Client: The surface this nanobody covers on its target, a DUF3846 domain-containing protein, is mostly helical and rich in alanine and glutamate.

Target: MSLVLRVDTDGGTTLMPWPGDQLQRGLLIRAGVGGPADPGIYHRRAVLHVHGNGQAERLPLNLSAWVLASVWRGFELPYGLYGTVMVTGPQSEALDADLVAEVQAVCEAVAEVRAEWQDRPPVGENAARAELLATGRHARDALRAATA

Starting nanobody: QVQLQESGGGLVQAGGSLRLSCTTSGFLSVINIISWFRQAPGEEREFVGEIALRDGTTRYADSVKGRFTISRDNAKNTFYLQMNSLKTEDTAVYYCARRLVFRGGPGDTRYLYPWGQGTQVTVSS

The two are predicted to dock like this:
């Protein structure tokens, strides 16, 4: 089954069946991000589609997408990602199943750490970012270890 | 959001068998572990066993090893606790819960979320 993911700003993910028609795919990407979409490329087999004006329109930070991008590129992304993010393969193709699993695992881990912060807030923003990045790397590593 | 629901509890004679189910709703990636715990009145929750979603690897508390077996239903979001050779000491409310494989370890309740509501198992002599 051909699938892509929507990553919401609360860290929830939604699997979306992906139609064959490229025009329809473009419309679904724009509908998912809620406006014009800019591509972010942080993995050779994936594209993060992000609202082109999300910061200016005051959309909330998407911490799960930010962690995913940072983990995939190998180091911290020096800017925020705002609003709902659509994750596809290159040229609006479906996302490979192994990458679907990675997105889900990373977002799952980020959401869990953020929930724990209700009872144990981080000491500051640098500590918060470091913890989120570490958990994202651990989730990806744990998933990849399953295939070795 | 993932939810867990236990079922299959009841009254059983010592030496008997019972199978509990833990049904999950929502997505669980392969980096999850499903754990079974039990709690007798006036006691803390006791680790029973766990199963890793990645490869089906199981671990058990010494008190149940050889009598209890954890398995999963292929293609479904259901996990089973098969309890054989039941003893009166096995009387408890049984819970399932989940953790990520890299958070905590067997028996560590700090990182288990969510928990099911529990199902009562009563073993009569």
């Amino acid at each position: 089954m051909s699938l892509v993911l929507r990553v919401d700003t609360d860290g929830g993910t939604t699997l979306m069946p992906w139609p064959g028609d490229q025009l329809q795919r473009g419309l679904l990407i724009r509908a998912g991000v809620g406006g014009p979409a800019d591509p972010g490329i942080y993995h050779r087999r994936a594209v993060l589609h992000v609202h082109g004006n999300g910061q200016a329109e005051r959309l909330p930070l998407n911490l799960s997408a930010w962690v995913l991008a940072s983990v995939w590129r190998g180091f911290e992304l020096p800017y925020g990602l705002y609003g709902t993010v659509m994750v596809t393969g290159p040229q609006s193709e479906a996302l490979d199943a192994d990458l679907v699993a990675e997105v889900q695992a990373v977002c799952e881990a980020v959401a869990e750490v953020r929930a724990e912060w209700q009872d144990r807030p981080p000491v500051g923003e640098n500590a918060a970012r470091a913890e989120l990045l570490a958990t994202g790397r651990h989730a990806r590593d744990a998933l990849r270890a399953a295939t070795a | 959001q993932v939810q867990l629901q236990e079922s299959g509890g009841g009254l059983v004679q010592a030496g008997g068998s019972l199978r509990l189910s833990c049904t999950t709703s929502g997505f669980l990636s392969v980096i999850n572990i499903i754990s079974w715990f039990r709690q007798a009145p006036g006691e803390e929750r006791e680790f029973v066993g766990e199963i890793a979603l990645r490869d089906g690897t199981t671990r058990y508390a010494d008190s149940v090893k050889g009598r209890f077996t954890i398995s999963r239903d292929n293609a479904k979001n259901t996990f089973y606790l098969q309890m054989n050779s039941l003893k009166t000491e096995d009387t408890a409310v049984y819970y399932c819960a989940r953790r990520l494989v890299f958070r905590g370890g067997p028996g560590d309740t700090r990182y288990l979320y969510p928990w099911g509501q529990g199902t009562q198992v009563t073993v009569s002599s």

Consultant: Target A105, A109, A139, A142 and L143 offer nonpolar surface, while E108, E112, E116 and E131 carry negative charge. Every structure and outcome here is computed, not measured. Numbering runs sequentially along each chain, with no antibody scheme.

Client: What does R54→M + F102→Y do to the binder?

Consultant: R54 in CDR2 rests on target A146, and F102 in CDR3 on target H138 and A139. The mutant ranks lower than the start. It has no reliable modelled pose, and neither substitution can be singled out.

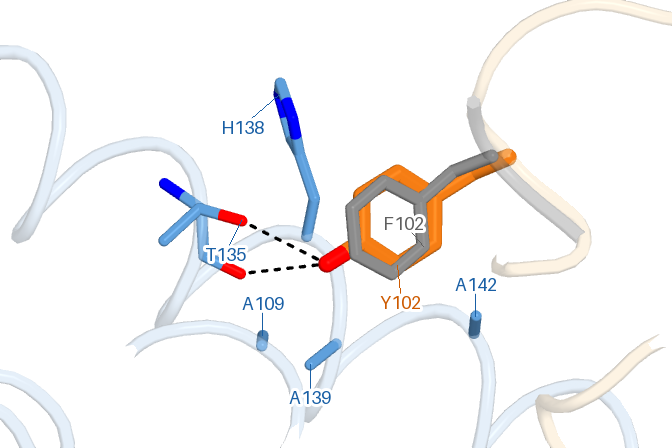
F102→Y near target T135, H138 and A139, with the old side chain gray, the new one orange and target residues blue. In every panel, a dashed line is a polar contact in that particular model; only those that persist from model to model count as bonds in the text.

Client: And I31→L + N32→D, in CDR1?

Consultant: I31 nestles against target A105, A139, A142 and L143, while N32 hydrogen-bonds to target E108. The pair is predicted to be harmful. Its placement is uncertain, but aspartate may repel that glutamate.

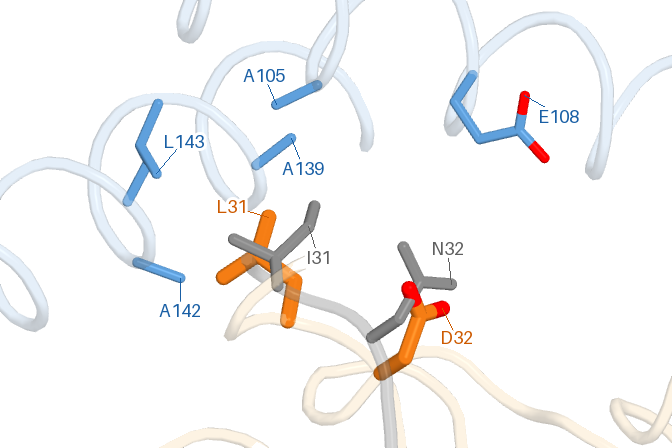
I31→L + N32→D with target A105, E108, A139, A142 and L143.

Client: How about I34→M + V101→L?

Consultant: I34 in CDR1 has no consistent target contact, and V101 in CDR3 grazes target A142. This mutant is expected to be a weaker binder. No dependable pose emerges, and such sparse contacts don't explain the loss.

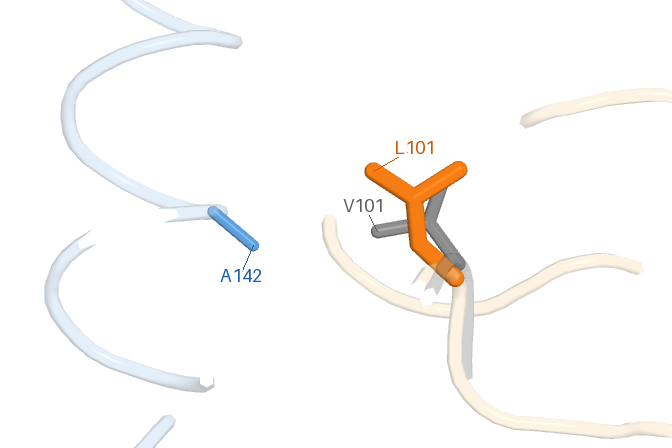
V101→L beside target A142.

Client: What about R54→S?

Consultant: The arginine lies against target A146. The mutant ranks far higher and becomes the current lead. Serine only brushes A146, but contacts appear elsewhere: binder R98 forms a salt bridge with target E108, binder R103 meets target V113, and binder Y113 meets target E112. A smaller side chain may let this nanobody settle more closely.

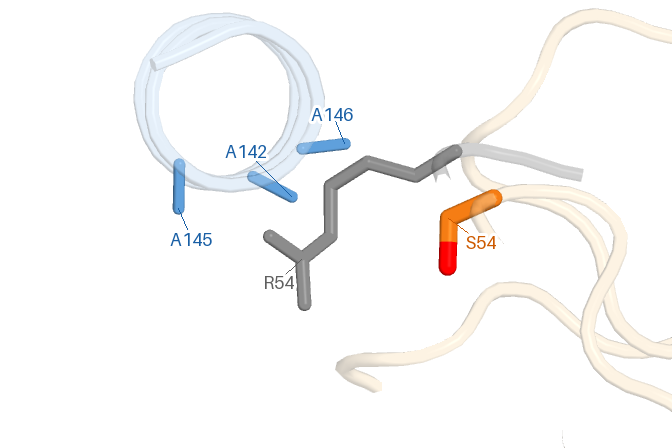
R54→S near target A142, A145 and A146.

Client: Keeping S54, what does F102→L do?

Consultant: In the current lead, the ring covers target T135, H138 and A139. The substitution is predicted to be very harmful. The binder cannot be placed with confidence; leucine is also hydrophobic, but probably cannot replace the broad, flat ring.

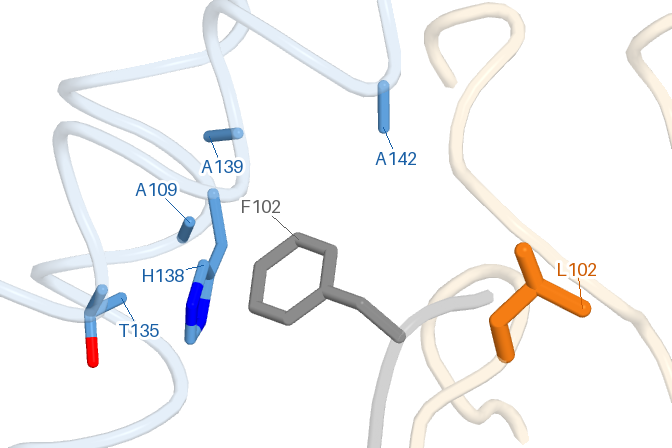
F102→L, overlaid on the earlier design's pose, near target T135, H138 and A139.

Client: And F102→Y by itself?

Consultant: It replaces the same ring on target T135, H138 and A139. The mutant ranks far lower, again without a trustworthy pose. Aromatic character is evidently not enough, and the added hydroxyl may lack room or a hydrogen-bond partner.

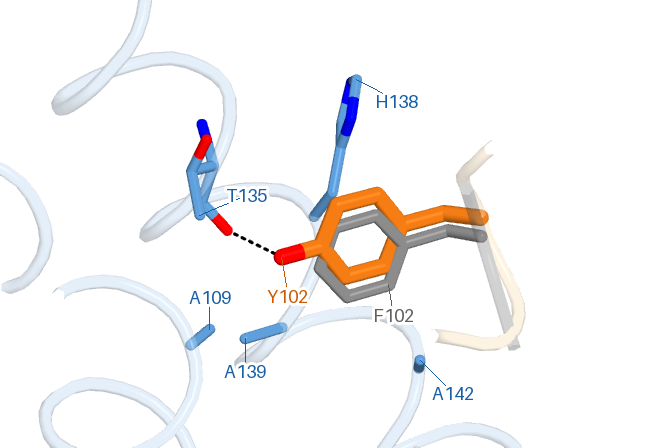
F102→Y among target A109, T135, H138, A139 and A142.

Client: How does I31→L + S54→R fare?

Consultant: I31 touches target A105, A139, A142 and L143, and S54 skims target A146. The pair is predicted to be harmless, ranking about level, so the current lead stays. L31 loses A105, while R54 leans on A146 again. Binder L100 gains target E108, binder F102 loses target T135, and binder R103 loses target V113 and E131. Arginine at 54 thus seems tolerable alongside L31, though the contacts don't explain why.

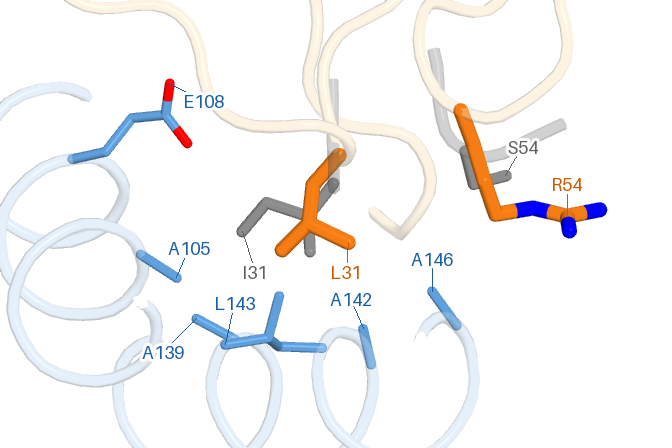
I31→L + S54→R with target A105, A139, A142, L143 and A146.

Client: What happens with F27→L + N32→L?

Consultant: In CDR1, F27 sits against target Q104 and N32 hydrogen-bonds to target E108. A much weaker binder is expected, with no settled pose. Leucine's side chain cannot make that hydrogen bond, and losing the ring at 27 could also contribute.

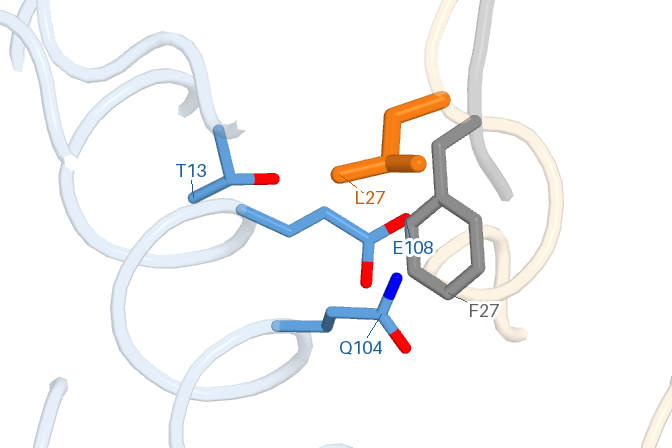
F27→L, overlaid on the earlier design's pose, near target T13, Q104 and E108.

Client: And N32→Y alone?

Consultant: This replaces the amide bonded to target E108, and the mutant ranks lower. Tyrosine lies against E108 without that bond, and the glutamate also loses its hydrogen bonds to binder S29 and its salt bridge to binder R98. The bulky ring probably disturbs the whole polar network.

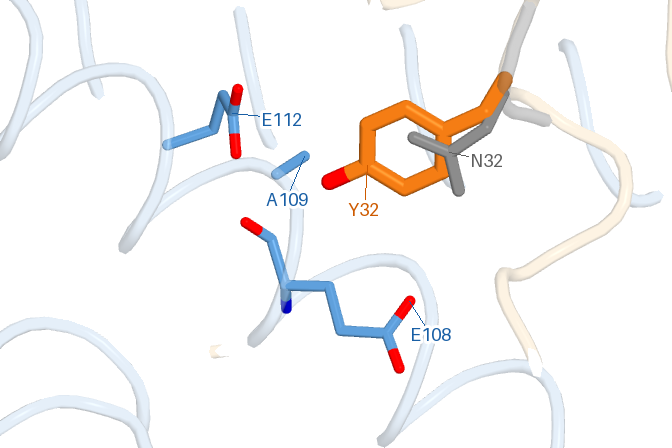
N32→Y near target E108, A109 and E112.

Client: What of N32→D + Y113→R?

Consultant: N32 bonds to target E108, while Y113 in CDR3 rests on target E112 and A115. Together the substitutions are predicted to be harmful. D32 makes no lasting contact, and R113 keeps only A115. Binder S29 loses its bonds to E108, and binder I31 loses target A105. Repulsion between D32 and E108 is plausible, though its effect isn't isolated.

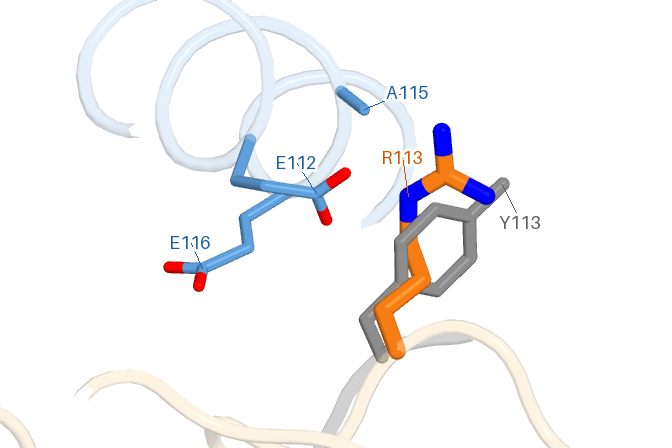
Y113→R beside target E112, A115 and E116.

Client: How about L112→H + Y113→H, in CDR3?

Consultant: Binder L112 has no regular target partner, and Y113 contacts target E112 and A115. This mutant ranks higher and is now the current lead. H112 still makes no steady contact, while H113 both touches and hydrogen-bonds to target E112. That bond may explain the gain, but either substitution could contribute.

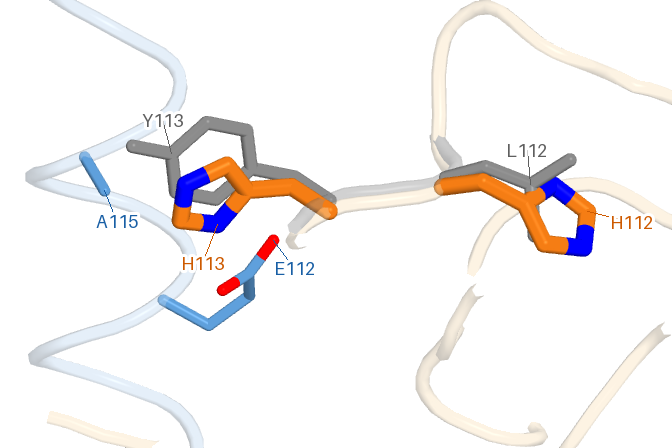
L112→H + Y113→H near target E112 and A115.

Client: With both histidines carried forward, what does R103→M do?

Consultant: R103 in CDR3 lies along target V113 and forms salt bridges with target E116 and E131. The mutant is expected to be a far weaker binder. Methionine only grazes V113 and E116. It is long but uncharged, so the lost salt bridges are the likely cause.

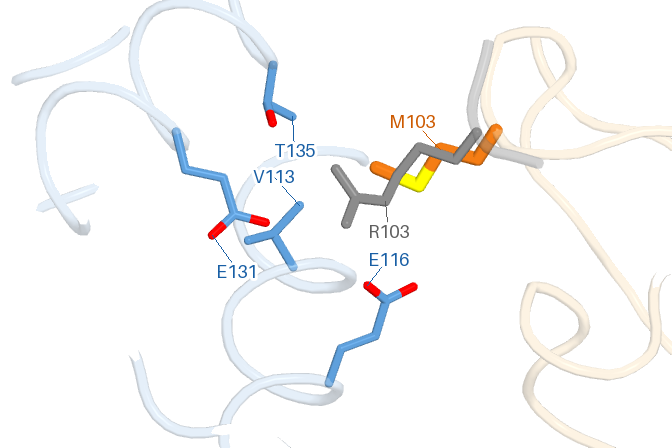
R103→M among target V113, E116, E131 and T135.

Client: And F27→Y + L100→K?

Consultant: F27 meets target Q104, and L100 in CDR3 presses against target A109 and E112. The mutant ranks far lower, and its pose is unresolved. Burying lysine's charge against alanine may be costly even with glutamates nearby, although the new hydroxyl at 27 could also matter.

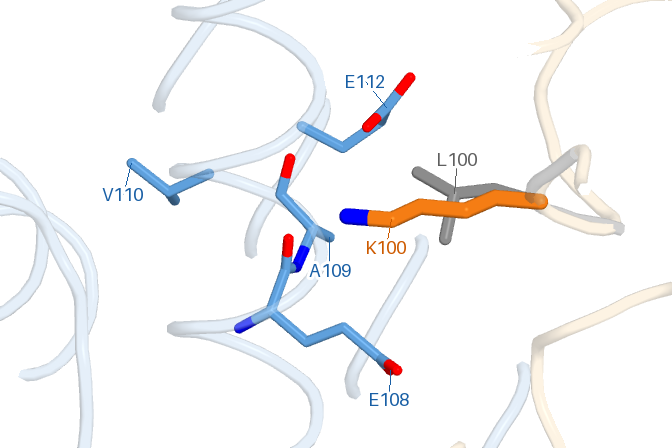
L100→K, overlaid on the earlier design's pose, near target E108, A109, V110 and E112.

Client: What comes of L28→I + H113→R?

Consultant: L28 in CDR1 lightly touches target E108, and H113 hydrogen-bonds to target E112. The pair is predicted to be helpful and becomes the current lead. I28 remains marginal, while R113 lies across target E112 and A115 and forms a salt bridge with E112. Charge pairing is a likely reason, though I28 may contribute. The earlier R113 mutant, which carries D32, lacks this bridge, so context seems to matter.

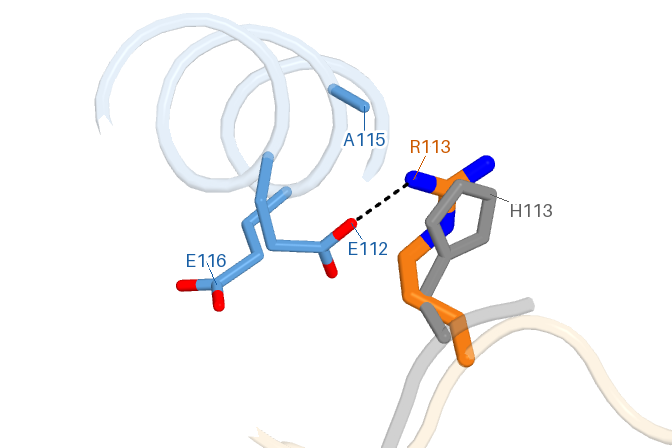
H113→R beside target E112, A115 and E116.

Client: From there, what about F27→Q + R113→W?

Consultant: F27 now covers target Q104 and E108, and R113 pairs with target E112 and touches A115. This mutant ranks far lower. Q27 holds no stable contact, W113 touches E112 and A115 without a salt bridge, and binder Y111 loses target E116. Giving up the ring at one position and the charge at the other may both hurt.

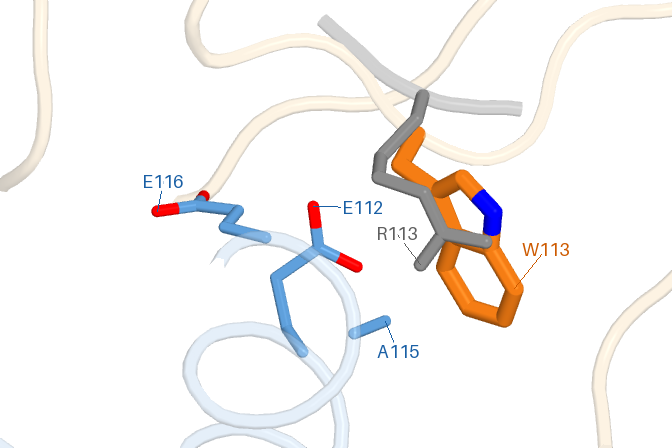
R113→W beside target E112, A115 and E116.

Client: Which design ranks highest overall?

Consultant: The one carrying L28→I + R54→S + L112→H + Y113→R relative to the start. It is expected to be a far stronger binder, and its interface is modelled with confidence.

Its sequence: QVQLQESGGGLVQAGGSLRLSCTTSGFISVINIISWFRQAPGEEREFVGEIALSDGTTRYADSVKGRFTISRDNAKNTFYLQMNSLKTEDTAVYYCARRLVFRGGPGDTRYHRPWGQGTQVTVSS

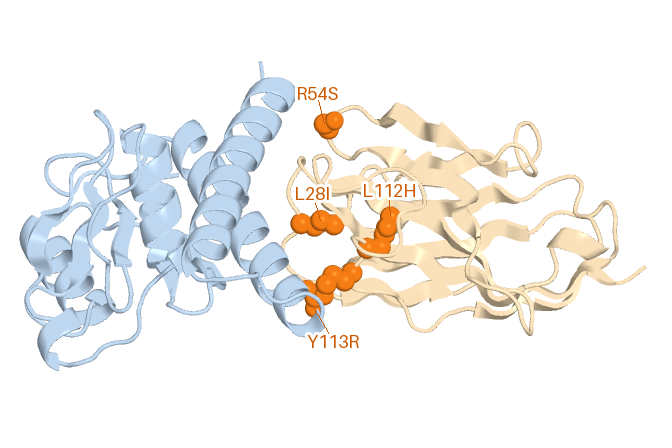
The whole final complex, with the target pale blue, the binder pale orange and side chains that differ from the start as orange spheres.

Client: What does this target want from a binder?

Consultant: The predictions favor well-fitted hydrophobic side chains on the alanine-rich surface: binder I31 on target A105, A139, A142 and L143, binder L100 on target A109, and especially binder F102 on target T135, H138 and A139. They also seem to favor binder F27 against target Q104, although positions 27, 31 and 100 change only in paired substitutions.

For the glutamates, they favor positive charge and hydrogen-bond donors. Binder R103 pairs with target E116 and E131, binder R98 with target E108 and E112, and binder R113 with target E112, while binder S29 and N32 bond to target E108. A small serine suits binder position 54, at least alongside I31.

On the binder, the predictions argue against leucine or tyrosine at 102, losing the charge at 103, and a bulky ring at 32. Less certainly, they disfavor an acid at 32 and a charge at 100.